# Fitting a helical minibinder to a β-sheet on RusA

The face of a β-sheet offers a binder little to grip. On this one, greasy side chains lie among charged ones, so a partner has to cover the hydrophobic surface without stranding the polar groups around it. The target is the crossover junction endodeoxyribonuclease RusA from Sutterellaceae, and the binder is a 66-residue minibinder. Every structure and outcome here is predicted, and none rests on a binding measurement.

Target sequence: MSFEFGFQVPGKARGAARPRFMRNGHTYIPDEDRRYRAFVQSMARKAIAGTQYTGKDALSFAVDILVCCKVPVSWTKAKKAAALRQEISPGKPDADNVAKIVLDSLNDIAWVDDSKVSILTVRKQYSDAYEGIRVWVEAEPTDRREA

Starting binder: RREYEIRRRIYKRFPGDPKFLKLVKKFIKKRLKKGLEVTLKALAKDLFFNDPEGEKYAQQLWALEQ

The predicted pose of the binder on its target:
């Protein structure tokens, strides 16, 4: 049995969108938000399928998220270099919005719901090697027996 | 002592991947300088986040747990 897994979601990172209201008083989520959530879920399921990960009966979860953003092509060479040295951090997407979309997407995949996520870390950085997010999940089991 | 055994096992299993070996040595050294524990799990997470091929390297380190 394993109590951690990690996955990547390539492409421009998205944060959770604000719900939109319909005339009947119901809300909905924009299509782009739904598609990104489905993509996150697909990548998480693929990663879990290659492991013996279980979140069943876990006491808590720790989640680490790294957001890798492309350096804007319009920036000067000096500013691009500063960004790649991590002297400049990405302003968008907002870290909390990325966290929300990731945690929501992992319901019924990594856990039943995210109420037991006790540690959450989100870092944003510029990269010229990878655009996307990297997510690492660790479950604290009730008993640390091996499978 | 634990860090020496981990280094030896990696080198024995993956001698033909100099980038992988270099990254492993880098993160072992970083952890030793900070007084942090050196385990295969900790290194897998380090490499997972710190290289474009990090998912592959994490999987290779997990294979050593077999």
């Amino acid at each position: 049995m394993s109590f951690e897994f990690g996955f990547q979601v390539p492409g421009k990172a998205r944060g959770a969108a604000r719900p939109r209201f319909m005339r009947n008083g119901h809300t909905y989520i924009p299509d782009e938000d739904r598609r990104y959530r489905a993509f996150v879920q697909s990548m998480a399921r693929k990663a879990i399928a290659g492991t013996q990960y279980t979140g069943k009966d876990a006491l808590s979860f720790a989640v680490d998220i790294l957001v890798c953003c492309k350096v804007p092509v319009s920036w000067t060479k000096a500013k691009k270099a500063a960004a790649l040295r991590q002297e400049i951090s990405p302003g968008k997407p907002d870290a909390d919005n990325v966290a929300k979309i990731v945690l929501d997407s992992l319901n019924d995949i990594a856990w039943v719901d995210d109420s037991k996520v006790s540690i959450l870390t989100v870092r944003k950085q510029y990269s010229d090697a990878y655009e996307g997010i990297r997510v690492w999940v660790e479950a604290e089991p009730t008993d640390r027996r091996e499978a | 002592r634990r860090e020496y055994e981990i280094r030896r096992r990696i080198y024995k299993r993956f001698p033909g991947d100099p980038k992988f070996l270099k990254l492993v040595k880098k993160f072992i050294k970083k952890r030793l300088k900070k007084g942090l524990e050196v385990t295969l799990k900790a290194l897998a997470k380090d490499l997972f986040f710190n290289d474009p091929e990090g998912e592959k390297y994490a999987q290779q380190l997990w294979a050593l747990e077999q």

At the start, the binder's third helix lays F48 and F49 across the target strand carrying R134 and W136. Its K41 and K45 meet the target's acidic E4, D64 and E138, while A58 and W62 reach in from the fourth helix. Each candidate is compared with the parent sequence, meaning the best design so far.

## An outlying loop

What does F14Y do? The candidate is expected to bind about as well as its parent, and F14 stays. Neither ring makes steady contact with the target from this loop, so the added hydroxyl has no evident partner there.

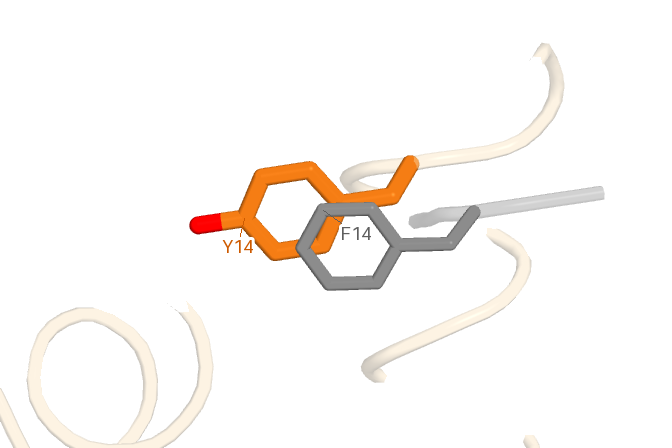
F14Y has no target residue near enough to draw; close-ups show old side chains in gray, new ones in orange and target residues in blue. The close-ups each come from a single predicted structure, whose polar contacts are dashed; the description keeps to bonds found in a majority of the models.

## The third helix and its neighbors

How does F48R/F49Y fare? It is expected to be a much weaker binder. The binder's F48 covers the target's G6, F7 and R134 through W136, while F49 lies against D64, L66, R134 and W136. With both replaced, no reliable arrangement emerges. Adding polarity to this patch is a plausible cause, though either mutation could be responsible.

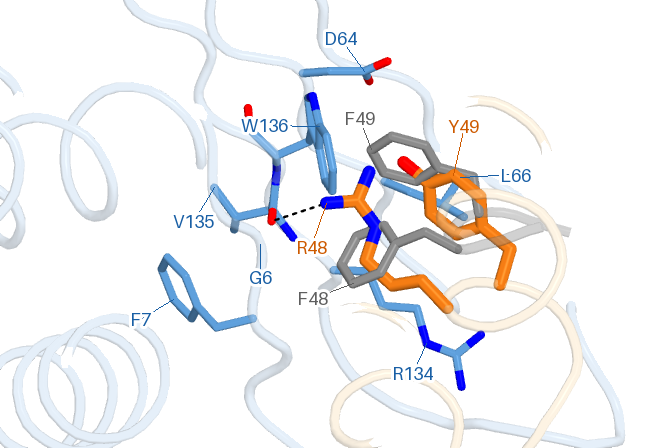
F48R/F49Y with target residues G6, F7, D64, L66, R134 and W136.

What about K41R/K45R? The prediction is a weaker binder. In the parent, K41 forms salt bridges with the target's E4 and E138, and K45 with D64 and E138. Arginine keeps the charge but spreads it over a broad, flat group. The candidate's placement is uncertain, so the contacts cannot explain the loss.

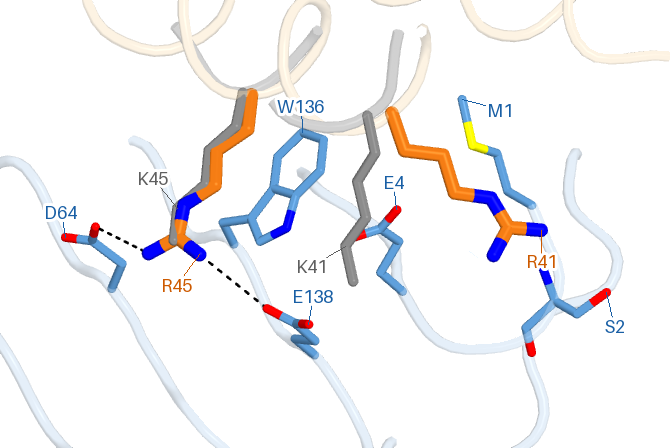
K41R/K45R near the target's E4, D64, W136 and E138.

And F49Y alone? This is expected to be a much weaker binder, and it has no dependable docking position. A single hydroxyl is the whole difference. It may crowd the space among the target's D64, L66, R134 and W136, or be buried without a good hydrogen bond.

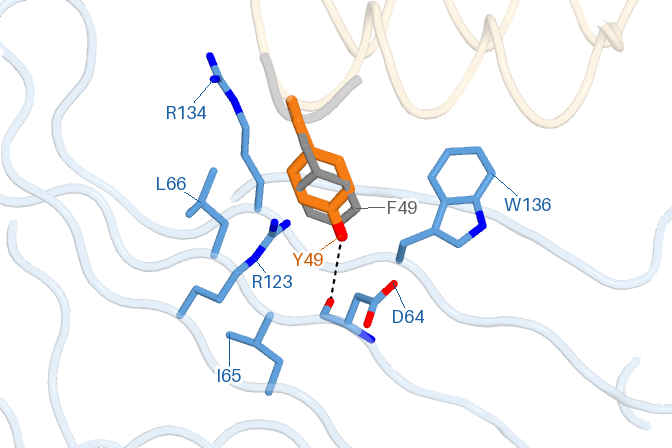
F49Y among target residues D64, L66, R123, R134 and W136.

What happens with K41S/W62F? The candidate is expected to be a stronger binder and becomes the parent sequence. S41 trades the lysine's salt bridges for a hydrogen bond to the target's E4, and removes a positive charge near the target's R144. F62 still touches E4 and now meets W136, while the binder's F48 gains contact with Q8. Less repulsion or better ring packing could explain the gain, but the mutations are not tested separately.

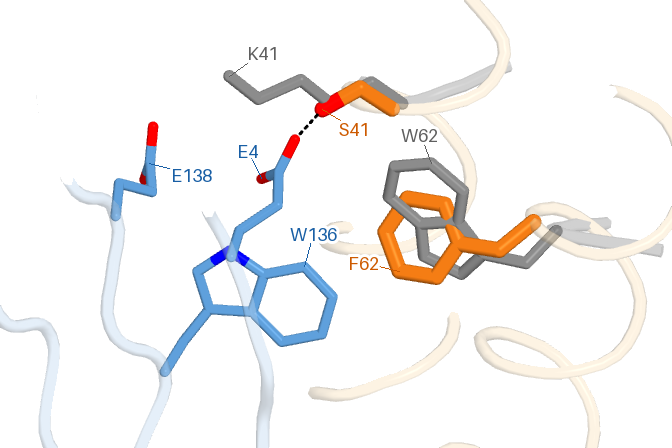
K41S/W62F beside the target's E4, W136 and E138.

Does A58S change anything? Predicted binding is essentially level, so the parent keeps alanine. Both side chains rest against the target's W136, and serine is apparently small enough to fill the same role.

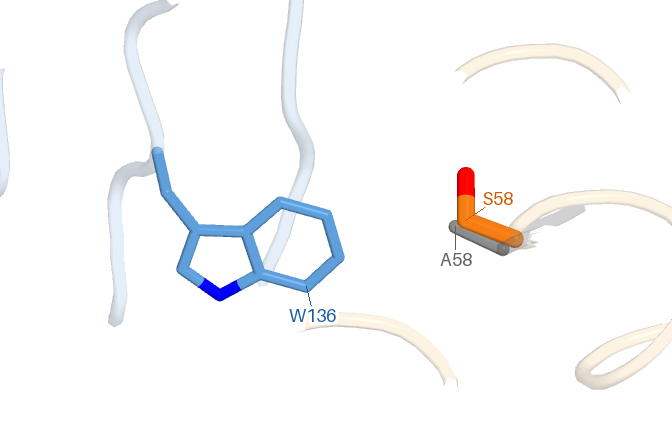
A58S next to target residue W136.

Where does F48Y lead? It is expected to be neither a stronger nor a weaker binder, and is not kept. The binder does sit differently, however. Y48 leaves the phenylalanine's patch around the target's G6 and W136 for L66, R123 and Q125, hydrogen bonding to Q125 and, through its backbone, to R123. The tie therefore does not show that tyrosine fits the original spot.

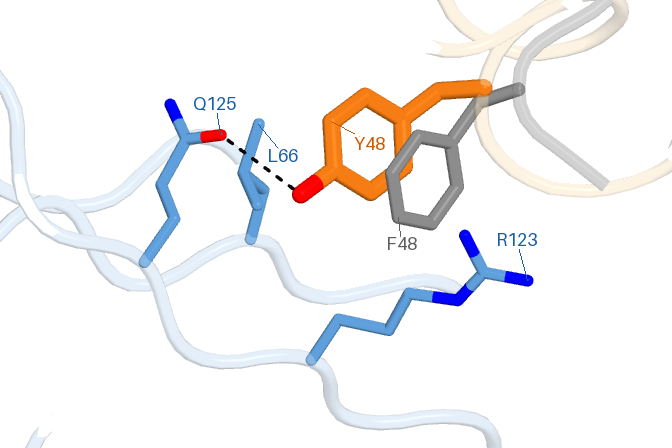
F48Y with the target's L66, R123 and Q125, the old binder laid onto the new pose.

## The acidic patch

How does S41R/K45T compare? A much weaker binder is expected, with no trustworthy model of the complex. The mutations replace the serine that bonds to the target's E4 and the lysine that pairs with D64 and E138. Threonine is neutral and probably too short to reach those acids, but its effect cannot be separated from the arginine's.

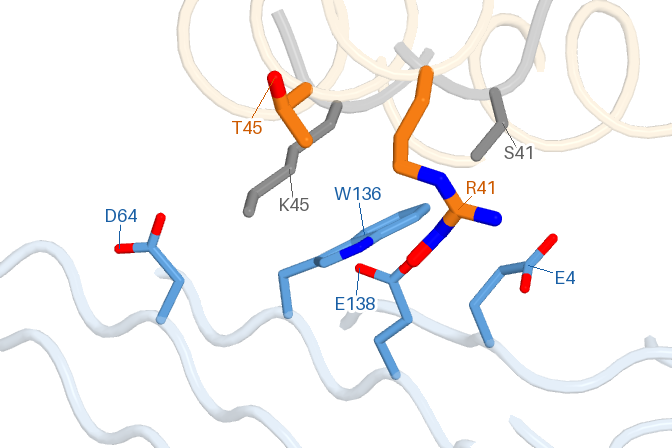
S41R/K45T facing target residues E4, D64, W136 and E138.

What does K45R do by itself? It is expected to be a weaker binder, so lysine stays. R45 preserves the salt bridges to the target's D64 and E138 and still leans on W136, losing only the lysine's close packing against D64. That small difference does not convincingly explain the result.

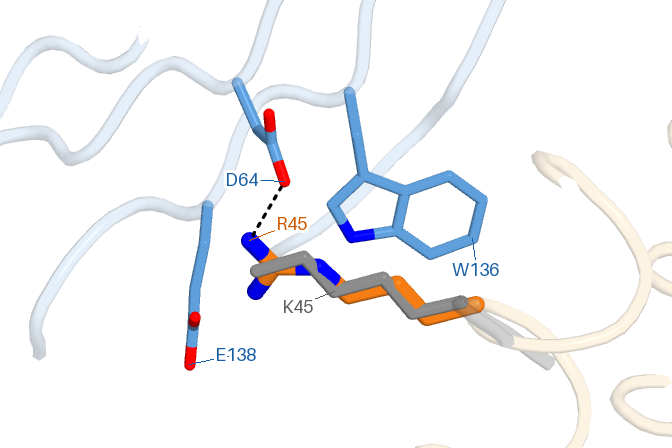
K45R with the target's D64, W136 and E138.

## The surface around the target's W136

What comes of K45S/F48Y/D51Y? This candidate is expected to be a much weaker binder, and it cannot be placed with confidence. It removes the charge facing the target's D64 and E138, alters the central ring and puts a bulky residue where the binder's backbone bonds to R134. Since F48Y alone is neutral, the other mutations or the combination are the likelier cause.

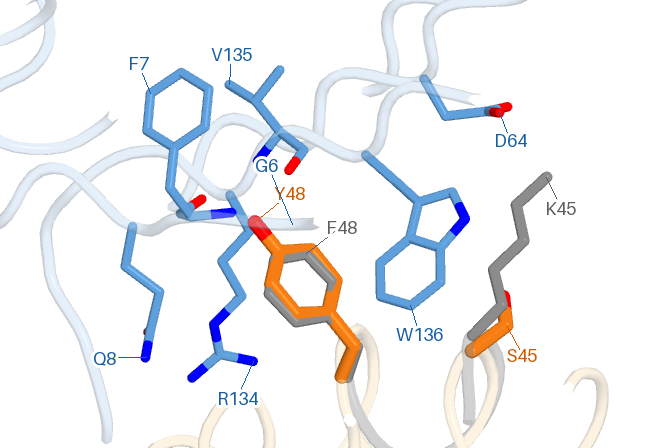
F48Y/K45S from this candidate, laid onto the earlier pose, with target residues G6, Q8, D64, R134 and W136.

And F48N/A58D? Here too the prediction is a much weaker binder, without a settled position on the target. Both original residues touch the target's W136. Asparagine offers less hydrophobic surface, and aspartate brings a charge up to the indole ring. Either could be costly.

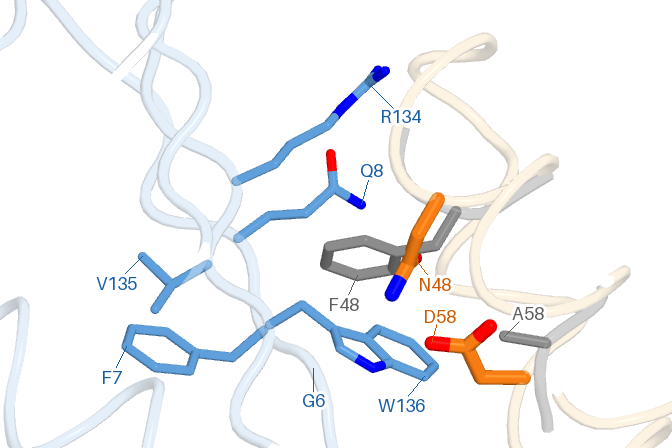
F48N/A58D laid onto the earlier pose, near the target's G6, F7, R134 and W136.

How does F48I fare? It is expected to be a stronger binder and takes over as the parent sequence. I48 still covers the target's G6, F7 and W136, and its backbone now hydrogen bonds to Q8 and R134. The binder's A44 gains contact with W136, F49 with V135 and S41 with M1, while A58 leaves W136 and K45 loses its salt bridge to E138. A more compact hydrophobic side chain may let the helix settle where its backbone can reach those polar partners.

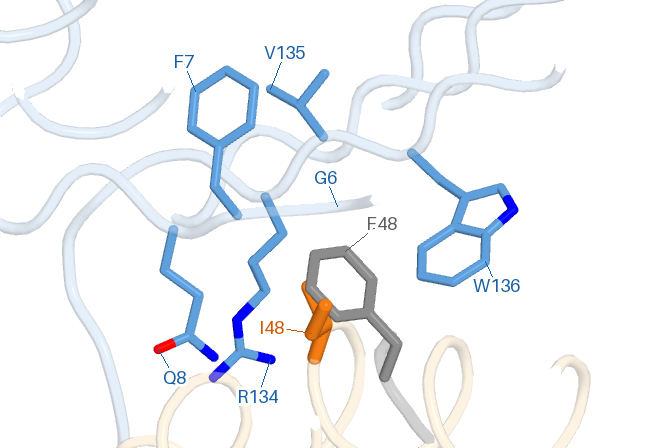
F48I over target residues G6, F7, Q8, R134, V135 and W136.

## The loop and fourth helix, near the target's Q8

What is the effect of D51E? Expected binding hardly moves, and D51 remains. The backbone at this position keeps its hydrogen bond to the target's Q8 and adds one to R134, while the binder's S41, F62 and E65 lose touch with M1. These changes may offset each other.

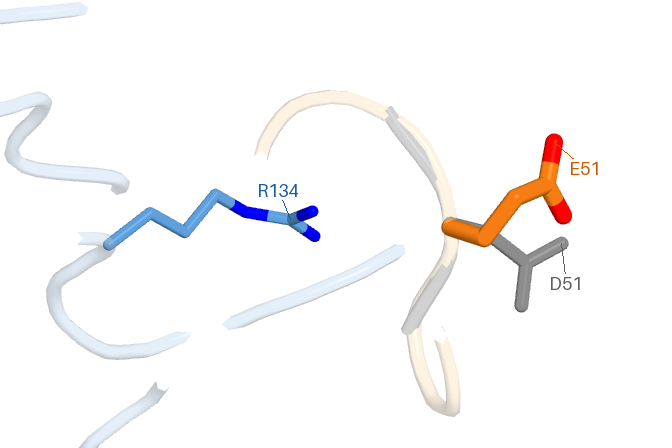
D51E beside the target's R134.

What about F49Y/Q59L? The candidate is expected to be a much weaker binder, and its placement is unreliable. Leucine cannot make the hydrogen bond that Q59 forms with the backbone of the target's A47. Still, F49Y alone is very costly in an earlier parent, so this result says little about position 59.

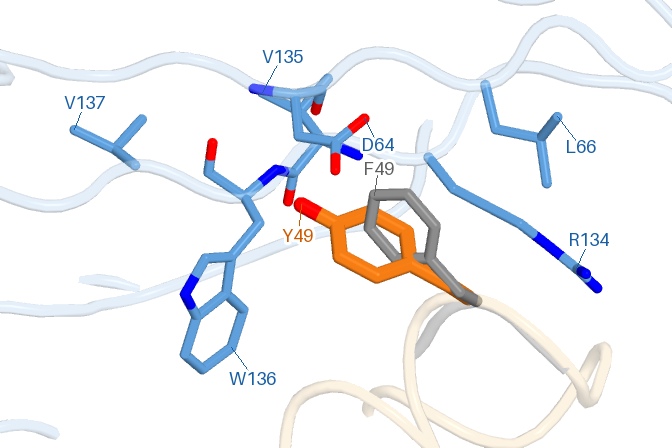
F49Y from this candidate, laid onto the earlier pose, with target residues D64, L66, R134 and W136.

How does F49M/P52S/E65Y do? It comes out as a weaker binder in the prediction. M49 holds on to the target's D64, R134 and V135 but lacks the ring's contacts with L66 and W136. S52 only grazes the target where proline rested against A129 and Y130, and Y65 gives up the glutamate's hydrogen bond to the backbone of M1. The binder's I48 also loses its backbone bond to R134. The interface thins in several places, so no single mutation takes the blame.

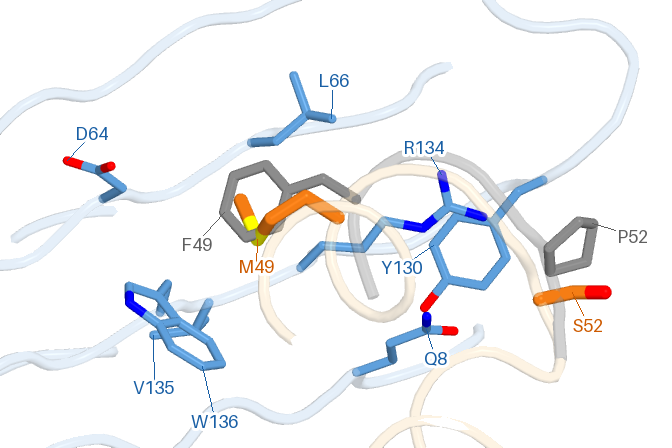
F49M/P52S with the target's Q8, D64, L66, Y130, R134 and W136.

What does G16K/K45R/E55N bring? It is expected to be a much stronger binder, and all three mutations are kept. Position 16 makes no steady target contact before or after. R45, like the lysine, pairs with the target's D64 and touches W136. E55 already bonds to the backbone of the target's Q8, and N55 keeps that link while adding one from its own backbone, though it loses contact with F7. The binder's G54 and I48 also engage Q8, as contacts with M1, V135 and Y130 fall away. The tighter network around Q8 suggests that E55N matters, but no candidate isolates it.

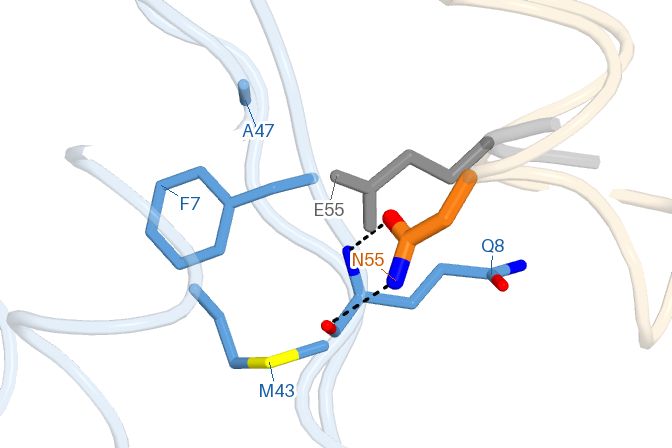
E55N near target residues F7, Q8, M43 and A47.

## What this surface asks of a binder

That last candidate is the best overall, carrying G16K/K41S/K45R/F48I/E55N/W62F. It is expected to be a much stronger binder than the starting design, and its interface is modelled with confidence.

Final binder: RREYEIRRRIYKRFPKDPKFLKLVKKFIKKRLKKGLEVTLSALARDLIFNDPEGNKYAQQLFALEQ

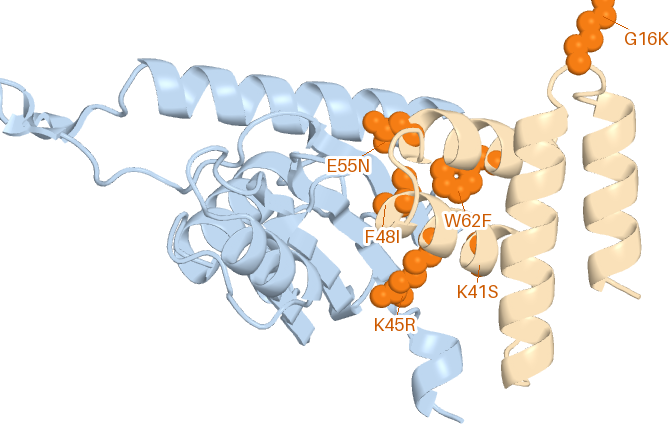
The final complex, with the target pale blue, the binder pale orange and side chains that differ from the start as orange spheres.

The predictions favor a hydrophobic center at binder positions 48 and 49. Isoleucine suits 48, over the target's G6, F7 and W136, and phenylalanine suits 49, against L66, R134 and W136. The binder's A44 and F62 add to the cover around W136.

Around that center, the favored design bonds to the target's Q8 through the backbones of I48, D51, G54 and N55, with the short amide of N55 reaching the target's backbone. A small polar residue at 41 meets E4, and a positive charge at 45 meets D64. Whether lysine or arginine is better there is unresolved, since arginine loses alone yet appears in the best design.

The clearest thing to avoid is tyrosine at 49. The predictions also disfavor every candidate with arginine at 41, arginine or asparagine at 48, aspartate at 58 or no charge at 45, although each of those changes is seen only alongside other mutations.